Side-chain swaps in a nanobody against a bacterial phosphoesterase

The target is a bacterial phosphoesterase, possibly a single domain of it: MRIGIISDTHGLLRPEAVERLAGVQHIIHAGDIGRPDVISELRRIAPVTAVRGNIDRDEWAAGYPQTELVKLGDRFFYVLHNIAELDLDPVAAGIDVVVSGHSHQPKIETVDGVVYLNPGSAGPRRFSLPIALATLDLGGKALRPCIVSLDSRSL

The starting nanobody, numbered sequentially rather than by an antibody scheme: QVQLVESGGGSVQAGGSLRLSCAASGRYFRSRAMAWFRQAPGKERENVAVIEGYDGSAYYAESVKGRFTISRDNAKNTVYLQMNSLKPEDTAVYYCAAVGGYAEDYDLASEYDYWGQGTQVTVSS

Structure prediction before any mutation:
């Protein structure tokens, strides 16, 4: 089972992101969606779990929670936009993966058996900051997260 | 319709500071990404700093990182550029710009729909 993980689209769904998410069985959006059309387009690829980010304030966003717990395969995923707002102990709660966004910096870190994953921002270019998403393979004994660069410059 | 008016330009000696202001009129200022560009004589207009709407996340060109600070005051519909440790190579006309909808690349001037008239900054050695 392969999971797509995307964040901070800010209303832009890049064609490169759609291409790199082709064939995933589930998509997690870690917030700062920007427009409802982003989620509609992602749902054409796979089922989507999404949370609100800081910019998701209009009425269309009221249907998205601030946090979400989802079981994918035999693994529990806790999703929130800003990791600084984490108010539980993932180990004690039986969480395998904590997914967050907000910082726009891709990061994978394992602490006490819990994978902390930030896919970076898949949204607008911001100078030299990376443009990325992530994938995570559930098909083995170990989780296999991977940062996928979307940074393709034509100038 | 959005109108942007820059102010605060002038002449300063190297190592000095200036603060630019950009007063915005029109709707949706709070949600709008705003930027400062500059154009030196004989050069292309270049992006200096970007500030996103809502939470005000800020990003900078490498040439000004650590010296310039972009900020916004949503109550006053105003964007600022605090310029510290100014160098002669910072001499340019500085423009305030706003995104009309959404942008794919904040670095590119073609992504911005609204522009001010510019304010001159001159840094003497």
């Amino acid at each position: 089972m392969r999971i797509g993980i995307i964040s901070d689209t800010h209303g832009l769904l890049r064609p490169e992101a759609v291409e790199r998410l082709a064939g995933v069985q589930h998509i997690i959006h870690a917030g700062d969606i920007g427009r409802p059309d982003v989620i509609s387009e992602l749902r054409r690829i796979a089922p989507v779990t999404a949370v609100r980010g800081n910019i998701d304030r209009d009425e269309w966003a009221a249907g998205y929670p601030q946090t979400e717990l989802v079981k994918l395969g035999d693994r529990f995923f806790y999703v929130l936009h800003n990791i600084a707002e984490l108010d539980l102990d993932p180990v004690a709660a039986g969480i395998d993966v904590v997914v967050s966004g907000h910082s726009h910096q891709p990061k994978i870190e394992t602490v006490d058996g819990v994978v902390y994953l930030n896919p970076g921002s898949a949204g607008p270019r911001r100078f030299s900051l990376p443009i990325a998403l992530a994938t995570l393979d559930l098909g083995g004994k170990a989780l296999r997260p991977c940062i996928v660069s979307l940074d393709s410059r034509s100038l | 319709q959005v109108q942007l008016v820059e102010s605060g330009g002038g002449s300063v000696q190297a190592g000095g500071s200036l603060r630019l202001s950009c007063a915005a009129s029109g709707r949706y200022f709070r949600s709008r990404a705003m930027a400062w560009f500059r154009q030196a004589p004989g050069k292309e207009r270049e992006n200096v700093a970007v500030i996103e709407g809502y939470d005000g996340s800020a990003y900078y060109a490498e040439s000004v990182k650590g010296r310039f600070t972009i900020s916004r005051d949503n109550a006053k519909n105003t964007v600022y550029l605090q310029m510290n440790s100014l160098k002669p190579e910072d001499t340019a006309v500085y423009y305030c710009a706003a995104v009309g909808g959404y942008a794919e690349d904040y670095d590119l001037a073609s992504e911005y729909d609204y522009w001010g008239q510019g304010t001159q900054v001159t840094v003497s050695s």

All structures and outcomes here are computed predictions, and none has been checked by experiment.

Round 1 makes the swap E52Q in CDR2, and predicted affinity is lower. In the starting design, which serves as the reference, Glu52 forms a salt bridge with target Arg126 and a hydrogen bond with target His10. The glutamine variant cannot be placed on the target with confidence. Since glutamine keeps roughly the same shape without the charge, the pairing with Arg126 probably matters. The swap is dropped.

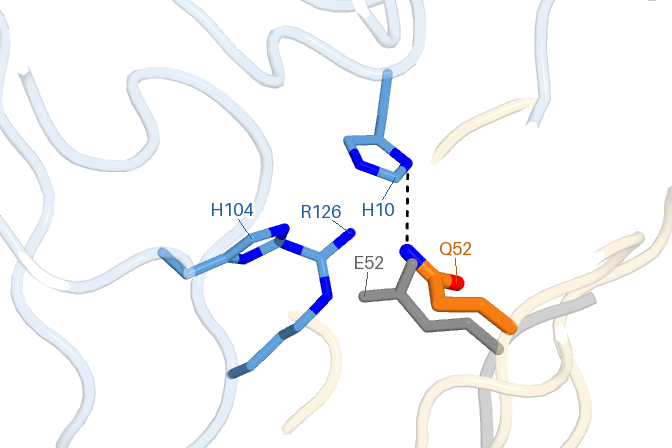
E52Q is shown with the old side chain in gray, the new one in orange, and target His10, His104 and Arg126 in blue. Here and below, any dashes link polar atoms that lie close in one sampled model; the discussion ignores those that don't recur across predictions.

Round 2 combines Y54R+G100Y+D107T and gives a far poorer predicted binder. In the reference, Tyr54 of CDR2 rests against target Ile55. In CDR3, Gly100 has no stable contact, while Asp107 lies against target Phe127 and hydrogen-bonds to its backbone. No reliable binding geometry emerges for the variant, so the damage cannot be traced to one swap. None is kept.

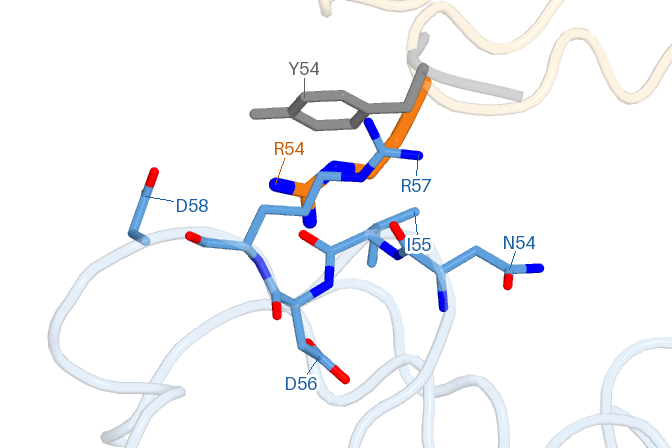
Y54R is shown near target Ile55, Arg57 and Asp58, with the variant laid onto the earlier design's pose.

Round 3 tries G101P in CDR3, and the predicted effect is positive. Neither glycine nor proline makes lasting contact with the target. Elsewhere, binder Asp107 comes up against target Arg125, while the hydrogen bonds from binder Glu52 to target His10 and from binder Tyr59 to target Arg126 disappear. These shifts do not readily explain the gain. Proline restricts the backbone, so it may hold the loop in a useful shape. This design becomes the reference.

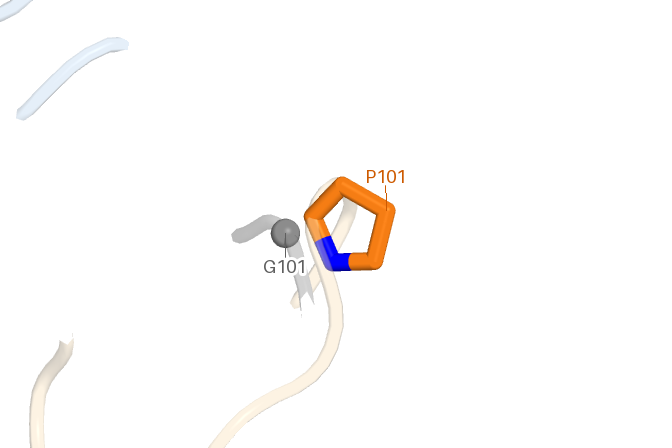
G101P is shown with no target residue close enough to draw.

Round 4 brings in G53P+Y54R+E104P, and predicted affinity is about the same. In CDR2, Pro53 loses the glycine's faint contact with target Ile55. Tyr54 in the reference lies against target Ile55 and Arg57 and hydrogen-bonds to Asp58. Arg54 gives up Arg57 but stays on Ile55, bonds to its backbone and forms a salt bridge with Asp58. In CDR3, Pro104 loses the glutamate's contact with target Leu12 but retains the backbone hydrogen bonds to target Arg14 and Arg125. Gains and losses may cancel, and the reference stands.

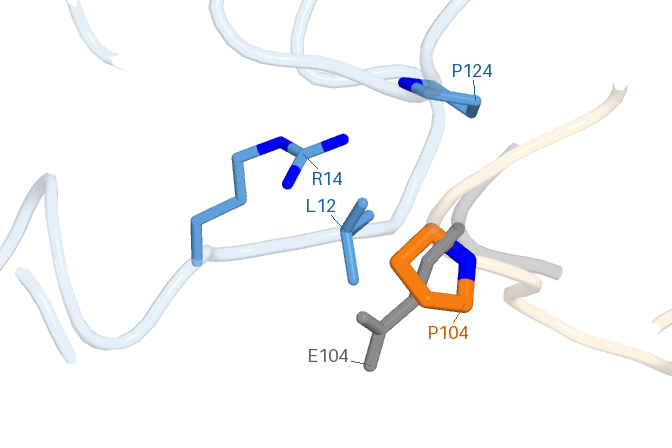
E104P is shown beside target Leu12, Arg14 and Pro124.

Round 5 places R30S in CDR1, with a neutral predicted effect. Arg30 only grazes target Asp58, and serine makes no regular contact, so the position seems peripheral. Binder Glu52 also comes away from target His10 at no evident cost. Arg30 stays.

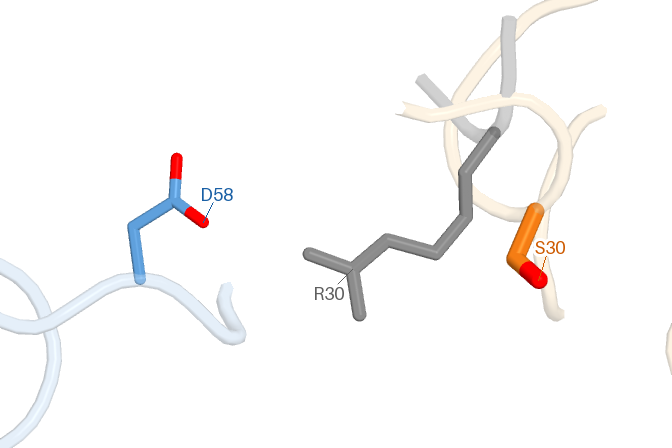
R30S is shown near target Asp58.

Round 6, D107N in CDR3, yields a better predicted binder. Asparagine preserves the aspartate's contact with target Phe127 and the hydrogen bond to its backbone. It gives up contact with target Arg125 and a salt bridge with target Arg153, and binder Asp105 loses its salt bridge with Arg125. Lost contacts alone do not explain an improvement. One possibility is that a neutral amide is cheaper than a carboxylate to remove from water beside a phenyl ring. The swap joins G101P in the reference.

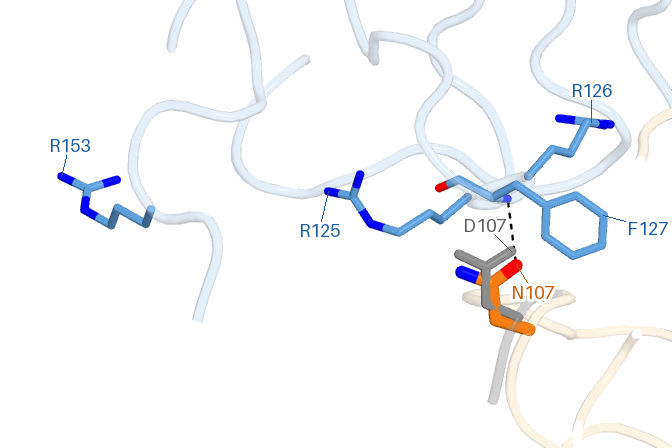
D107N is shown among target Arg125, Arg126, Phe127 and Arg153.

With Y54I in round 7, predicted affinity is lower. Isoleucine still meets target Ile55, but lacks the tyrosine's contact with target Arg57 and its hydrogen bond to Asp58. The neighboring binder Asp55 loses a salt bridge with Arg57 and sits near the like charge of target Asp32. In this version of CDR2, the tyrosine's reach and polar tip appear useful, and it stays.

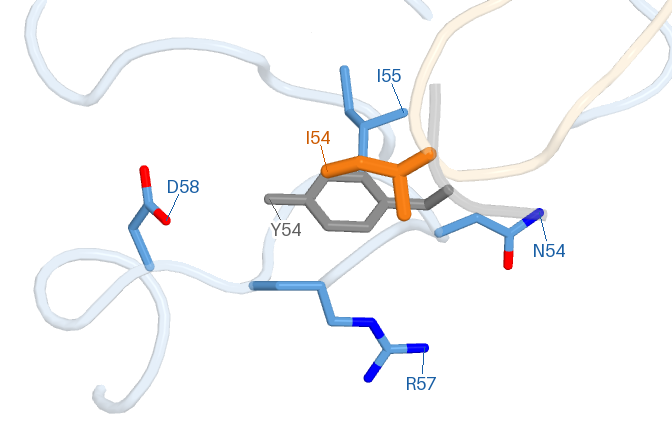
Y54I is shown with target Asn54, Ile55, Arg57 and Asp58.

Round 8 tests Y54D at the same position, and the predicted effect is negative. Asp54 forms a salt bridge with target Arg57, but binder Asp55 loses its own bridge to that arginine, and the tyrosine's contacts with target Ile55 and Asp58 are gone. The design seems to trade one ion pair for another while giving up nonpolar contact. The reference is unchanged.

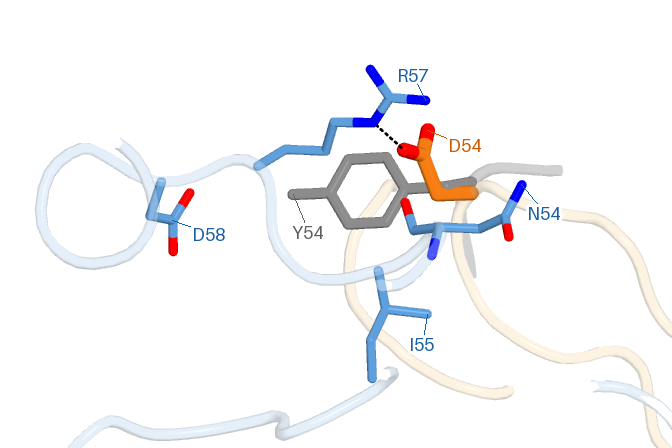
Y54D is shown beside target Asn54, Ile55, Arg57 and Asp58.

Round 9 makes D105E in CDR3, and predicted affinity is much lower. Asp105 lies against target Arg125, and glutamate keeps that contact while adding a salt bridge to it. The contacts therefore do not account for the large loss. The longer, more flexible side chain might fit the loop less well, a reminder that an added salt bridge does not guarantee a gain. Asp105 is retained.

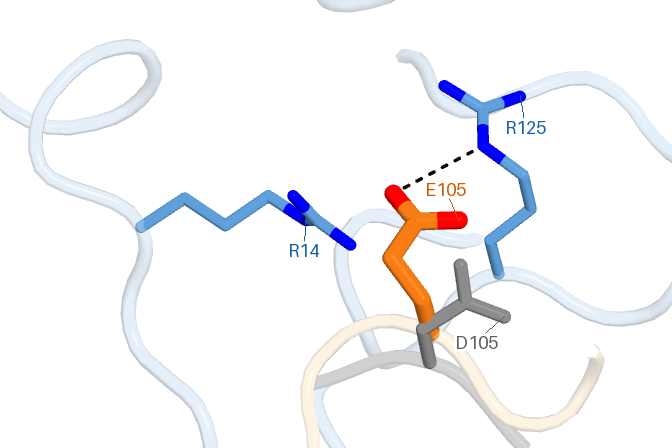
D105E is shown with target Arg14 and Arg125.

In round 10, Y102N in CDR3 leaves predicted affinity essentially level. The tyrosine rests on target Arg35, which the smaller asparagine only brushes. That contact apparently contributes little here, and the swap is not taken forward.

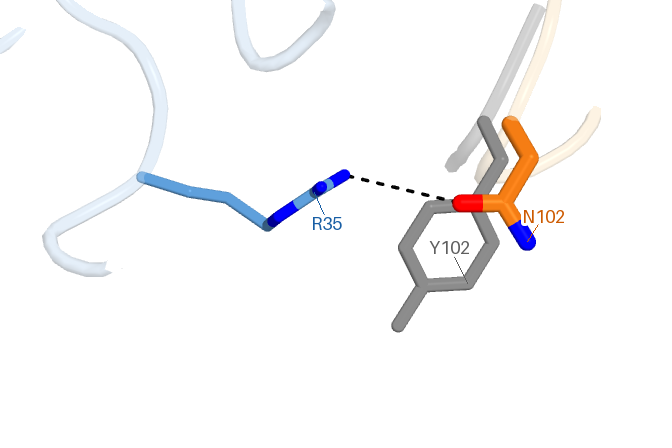
Y102N is shown next to target Arg35.

Round 11 combines G53P+G100R+E104P, and predicted affinity is higher. Pro53 settles against target Ile55, which glycine hardly reaches. Arg100, like the glycine it replaces, has no stable target contact. Pro104 loses target Leu12 but keeps the backbone hydrogen bonds to target Arg14 and Arg125. Binder Tyr102 gains contact with target Gly11, and binder Asp55 loses its salt bridge with target Arg57. The prolines may stiffen CDR2 and CDR3, but both also appear in the neutral round 4, and no swap can be credited alone. All three enter the reference.

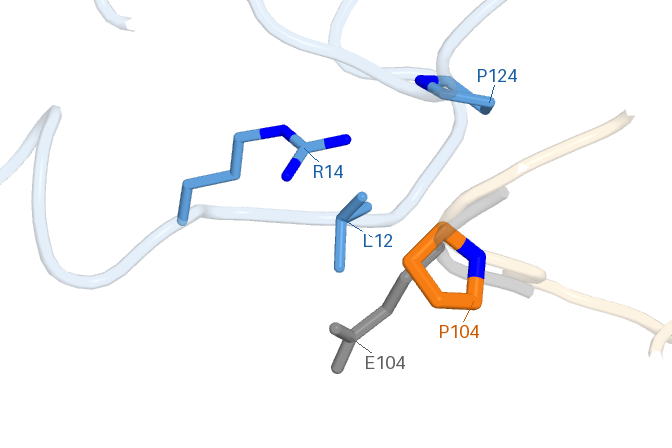
E104P is shown near target Leu12, Arg14 and Pro124.

Round 12 tries S31D+A33V+Y54I and produces a comparable predicted binder. CDR1 positions 31 and 33 have no lasting target contact before or after. Ile54 meets both target Ile55 and Arg57, as the tyrosine does, although binder Pro53 slips off Ile55. The contrast with round 7 may arise because isoleucine now reaches Arg57 and the tyrosine no longer has a bond to target Asp58 to lose. The CDR1 swaps could also play a part. The reference stays.

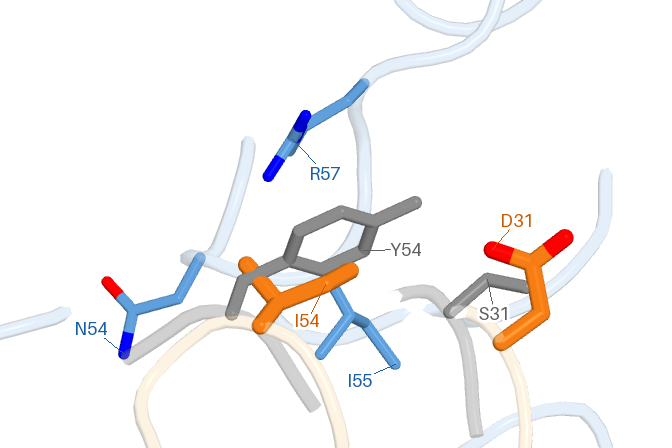
Y54I and S31D are shown with target Asn54, Ile55 and Arg57.

Round 13 introduces S57A in CDR2, and the predicted effect is negligible. Ser57 has only a glancing contact with target His102, and alanine has no consistent one. The hydroxyl seems dispensable, but removing it offers no advantage, so serine remains.

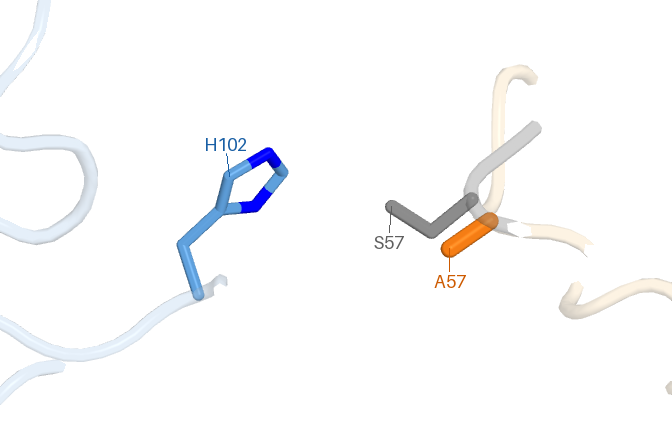
S57A is shown near target His102.

Round 14, A103I in CDR3, has a strongly negative predicted effect. Both residues only skim target Leu12 and Pro124. Binder Glu52 and Tyr102 gain contacts with target His10, while binder Pro53 leaves target Ile55. These changes do not clearly explain so large a drop. A bulky, branched side chain may disturb the loop just ahead of its backbone bonds to the target. Ala103 is kept.

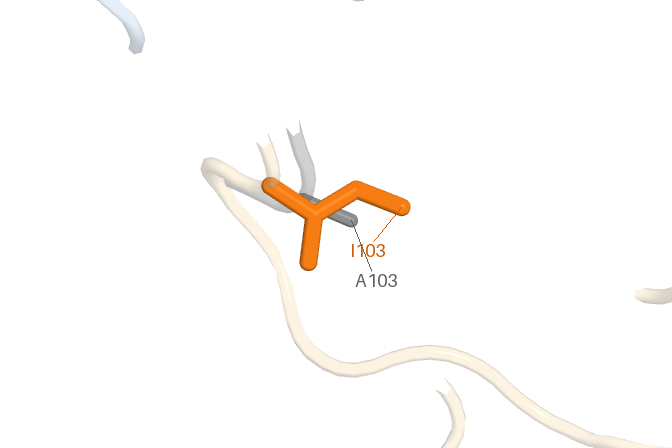
A103I is shown with no target residue near enough to draw.

Round 15 makes Y54D+Y59Q+P104R, and the result is a much poorer predicted binder. Asp54 loses target Arg57 and scarcely reaches Ile55. Gln59 in CDR2 still lies against target Arg126, Phe127 and Leu129, but loses the tyrosine's packing and hydrogen bond with target His104. Binder Arg104 keeps the backbone bonds, touches target Leu12 and pairs with target Glu16, but brings a positive charge close to target Arg14. Each swap has a plausible cost, and only Y54D has been tried alone. The set is dropped.

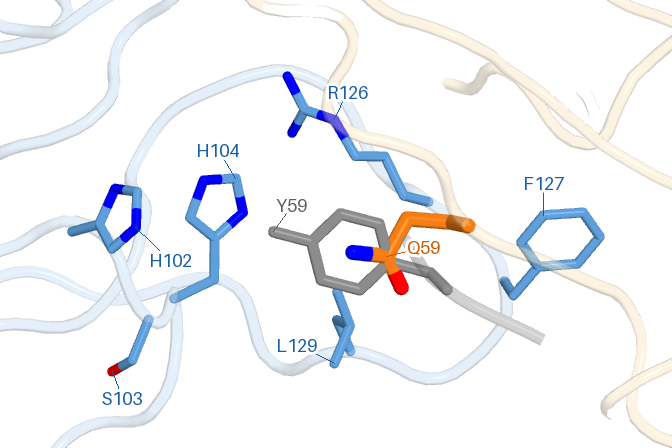
Y59Q is shown among target His104, Arg126, Phe127 and Leu129.

In round 16, Y54I+G56Y+S57A leaves predicted affinity about where it is. Within CDR2, Ile54 again maintains contact with target Ile55 and Arg57, while Tyr56 and Ala57 find no steady partner. Binder Pro53 loses Ile55, and binder Tyr59 loses its hydrogen bond to target His104, which suggests that neither interaction is essential. The reference does not change.

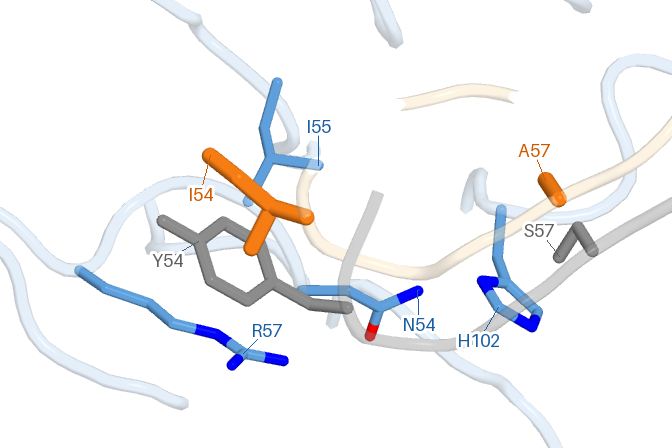
Y54I and S57A are shown with target Asn54, Ile55, Arg57 and His102.

Round 17 takes G56Y alone, and the predicted effect is neutral. Neither residue engages the target consistently, and binder Pro53 again moves off target Ile55. There appears to be room for a ring here but little for it to do, and the swap is not adopted.

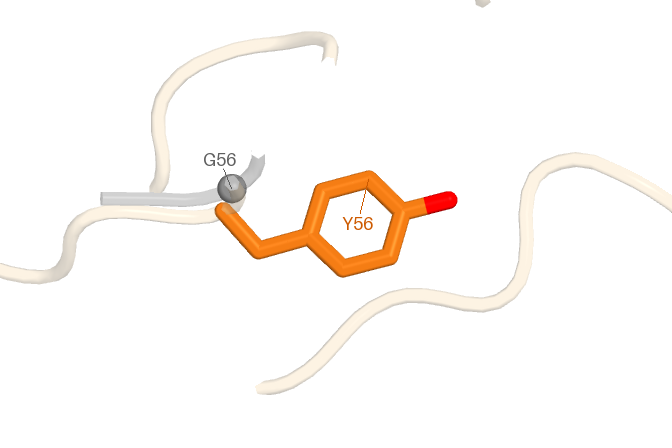
G56Y is shown with no target residue in drawing range.

The best design is the reference from round 11, carrying G53P+G100R+G101P+E104P+D107N. It is a far better predicted binder than the start, and its interface is modelled with confidence.

Its sequence: QVQLVESGGGSVQAGGSLRLSCAASGRYFRSRAMAWFRQAPGKERENVAVIEPYDGSAYYAESVKGRFTISRDNAKNTVYLQMNSLKPEDTAVYYCAAVRPYAPDYNLASEYDYWGQGTQVTVSS

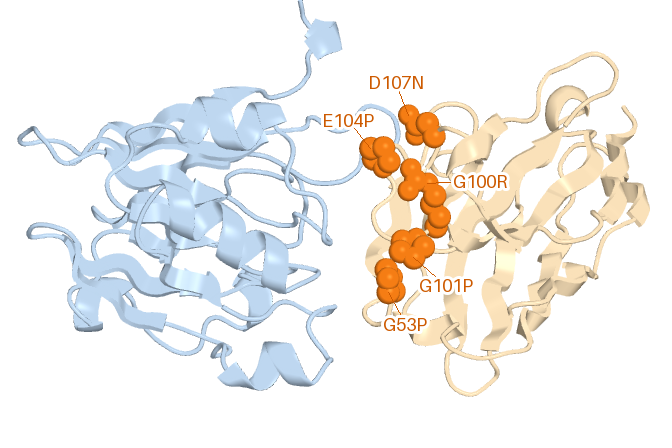
The whole final complex is shown with the target in pale blue, the binder in pale orange, and side chains that differ from the start as orange spheres.

The predictions favor a binder that wraps the target loop from Pro124 to Leu129. In CDR3, Pro104 and Tyr106 make backbone-to-backbone hydrogen bonds with target Arg125, Asp105 rests against that arginine, and Tyr106 also covers target Pro124 and Arg126. Target Phe127 is surrounded by binder Tyr59, Asn107 and the framework residues Asn47, Val50 and Ala61. Single swaps support an acid at binder position 52, facing target Arg126, along with proline at 101, small alanine at 103, the shorter acid at 105 and a neutral amide at 107. Binder position 54 does best with a side chain that covers target Ile55 and Arg57, as tyrosine does and isoleucine sometimes can. Pro53, Arg100 and Pro104 are favored as a set.

The predictions argue against removing the charge at binder position 52, placing aspartate at 54, adding branched bulk at 103 or lengthening the acid at 105. The swaps tried at 30, 56, 57 and 102 make little difference. Overall, this target appears to reward loop shape and close fit more than additional salt bridges, despite the many arginines at the site.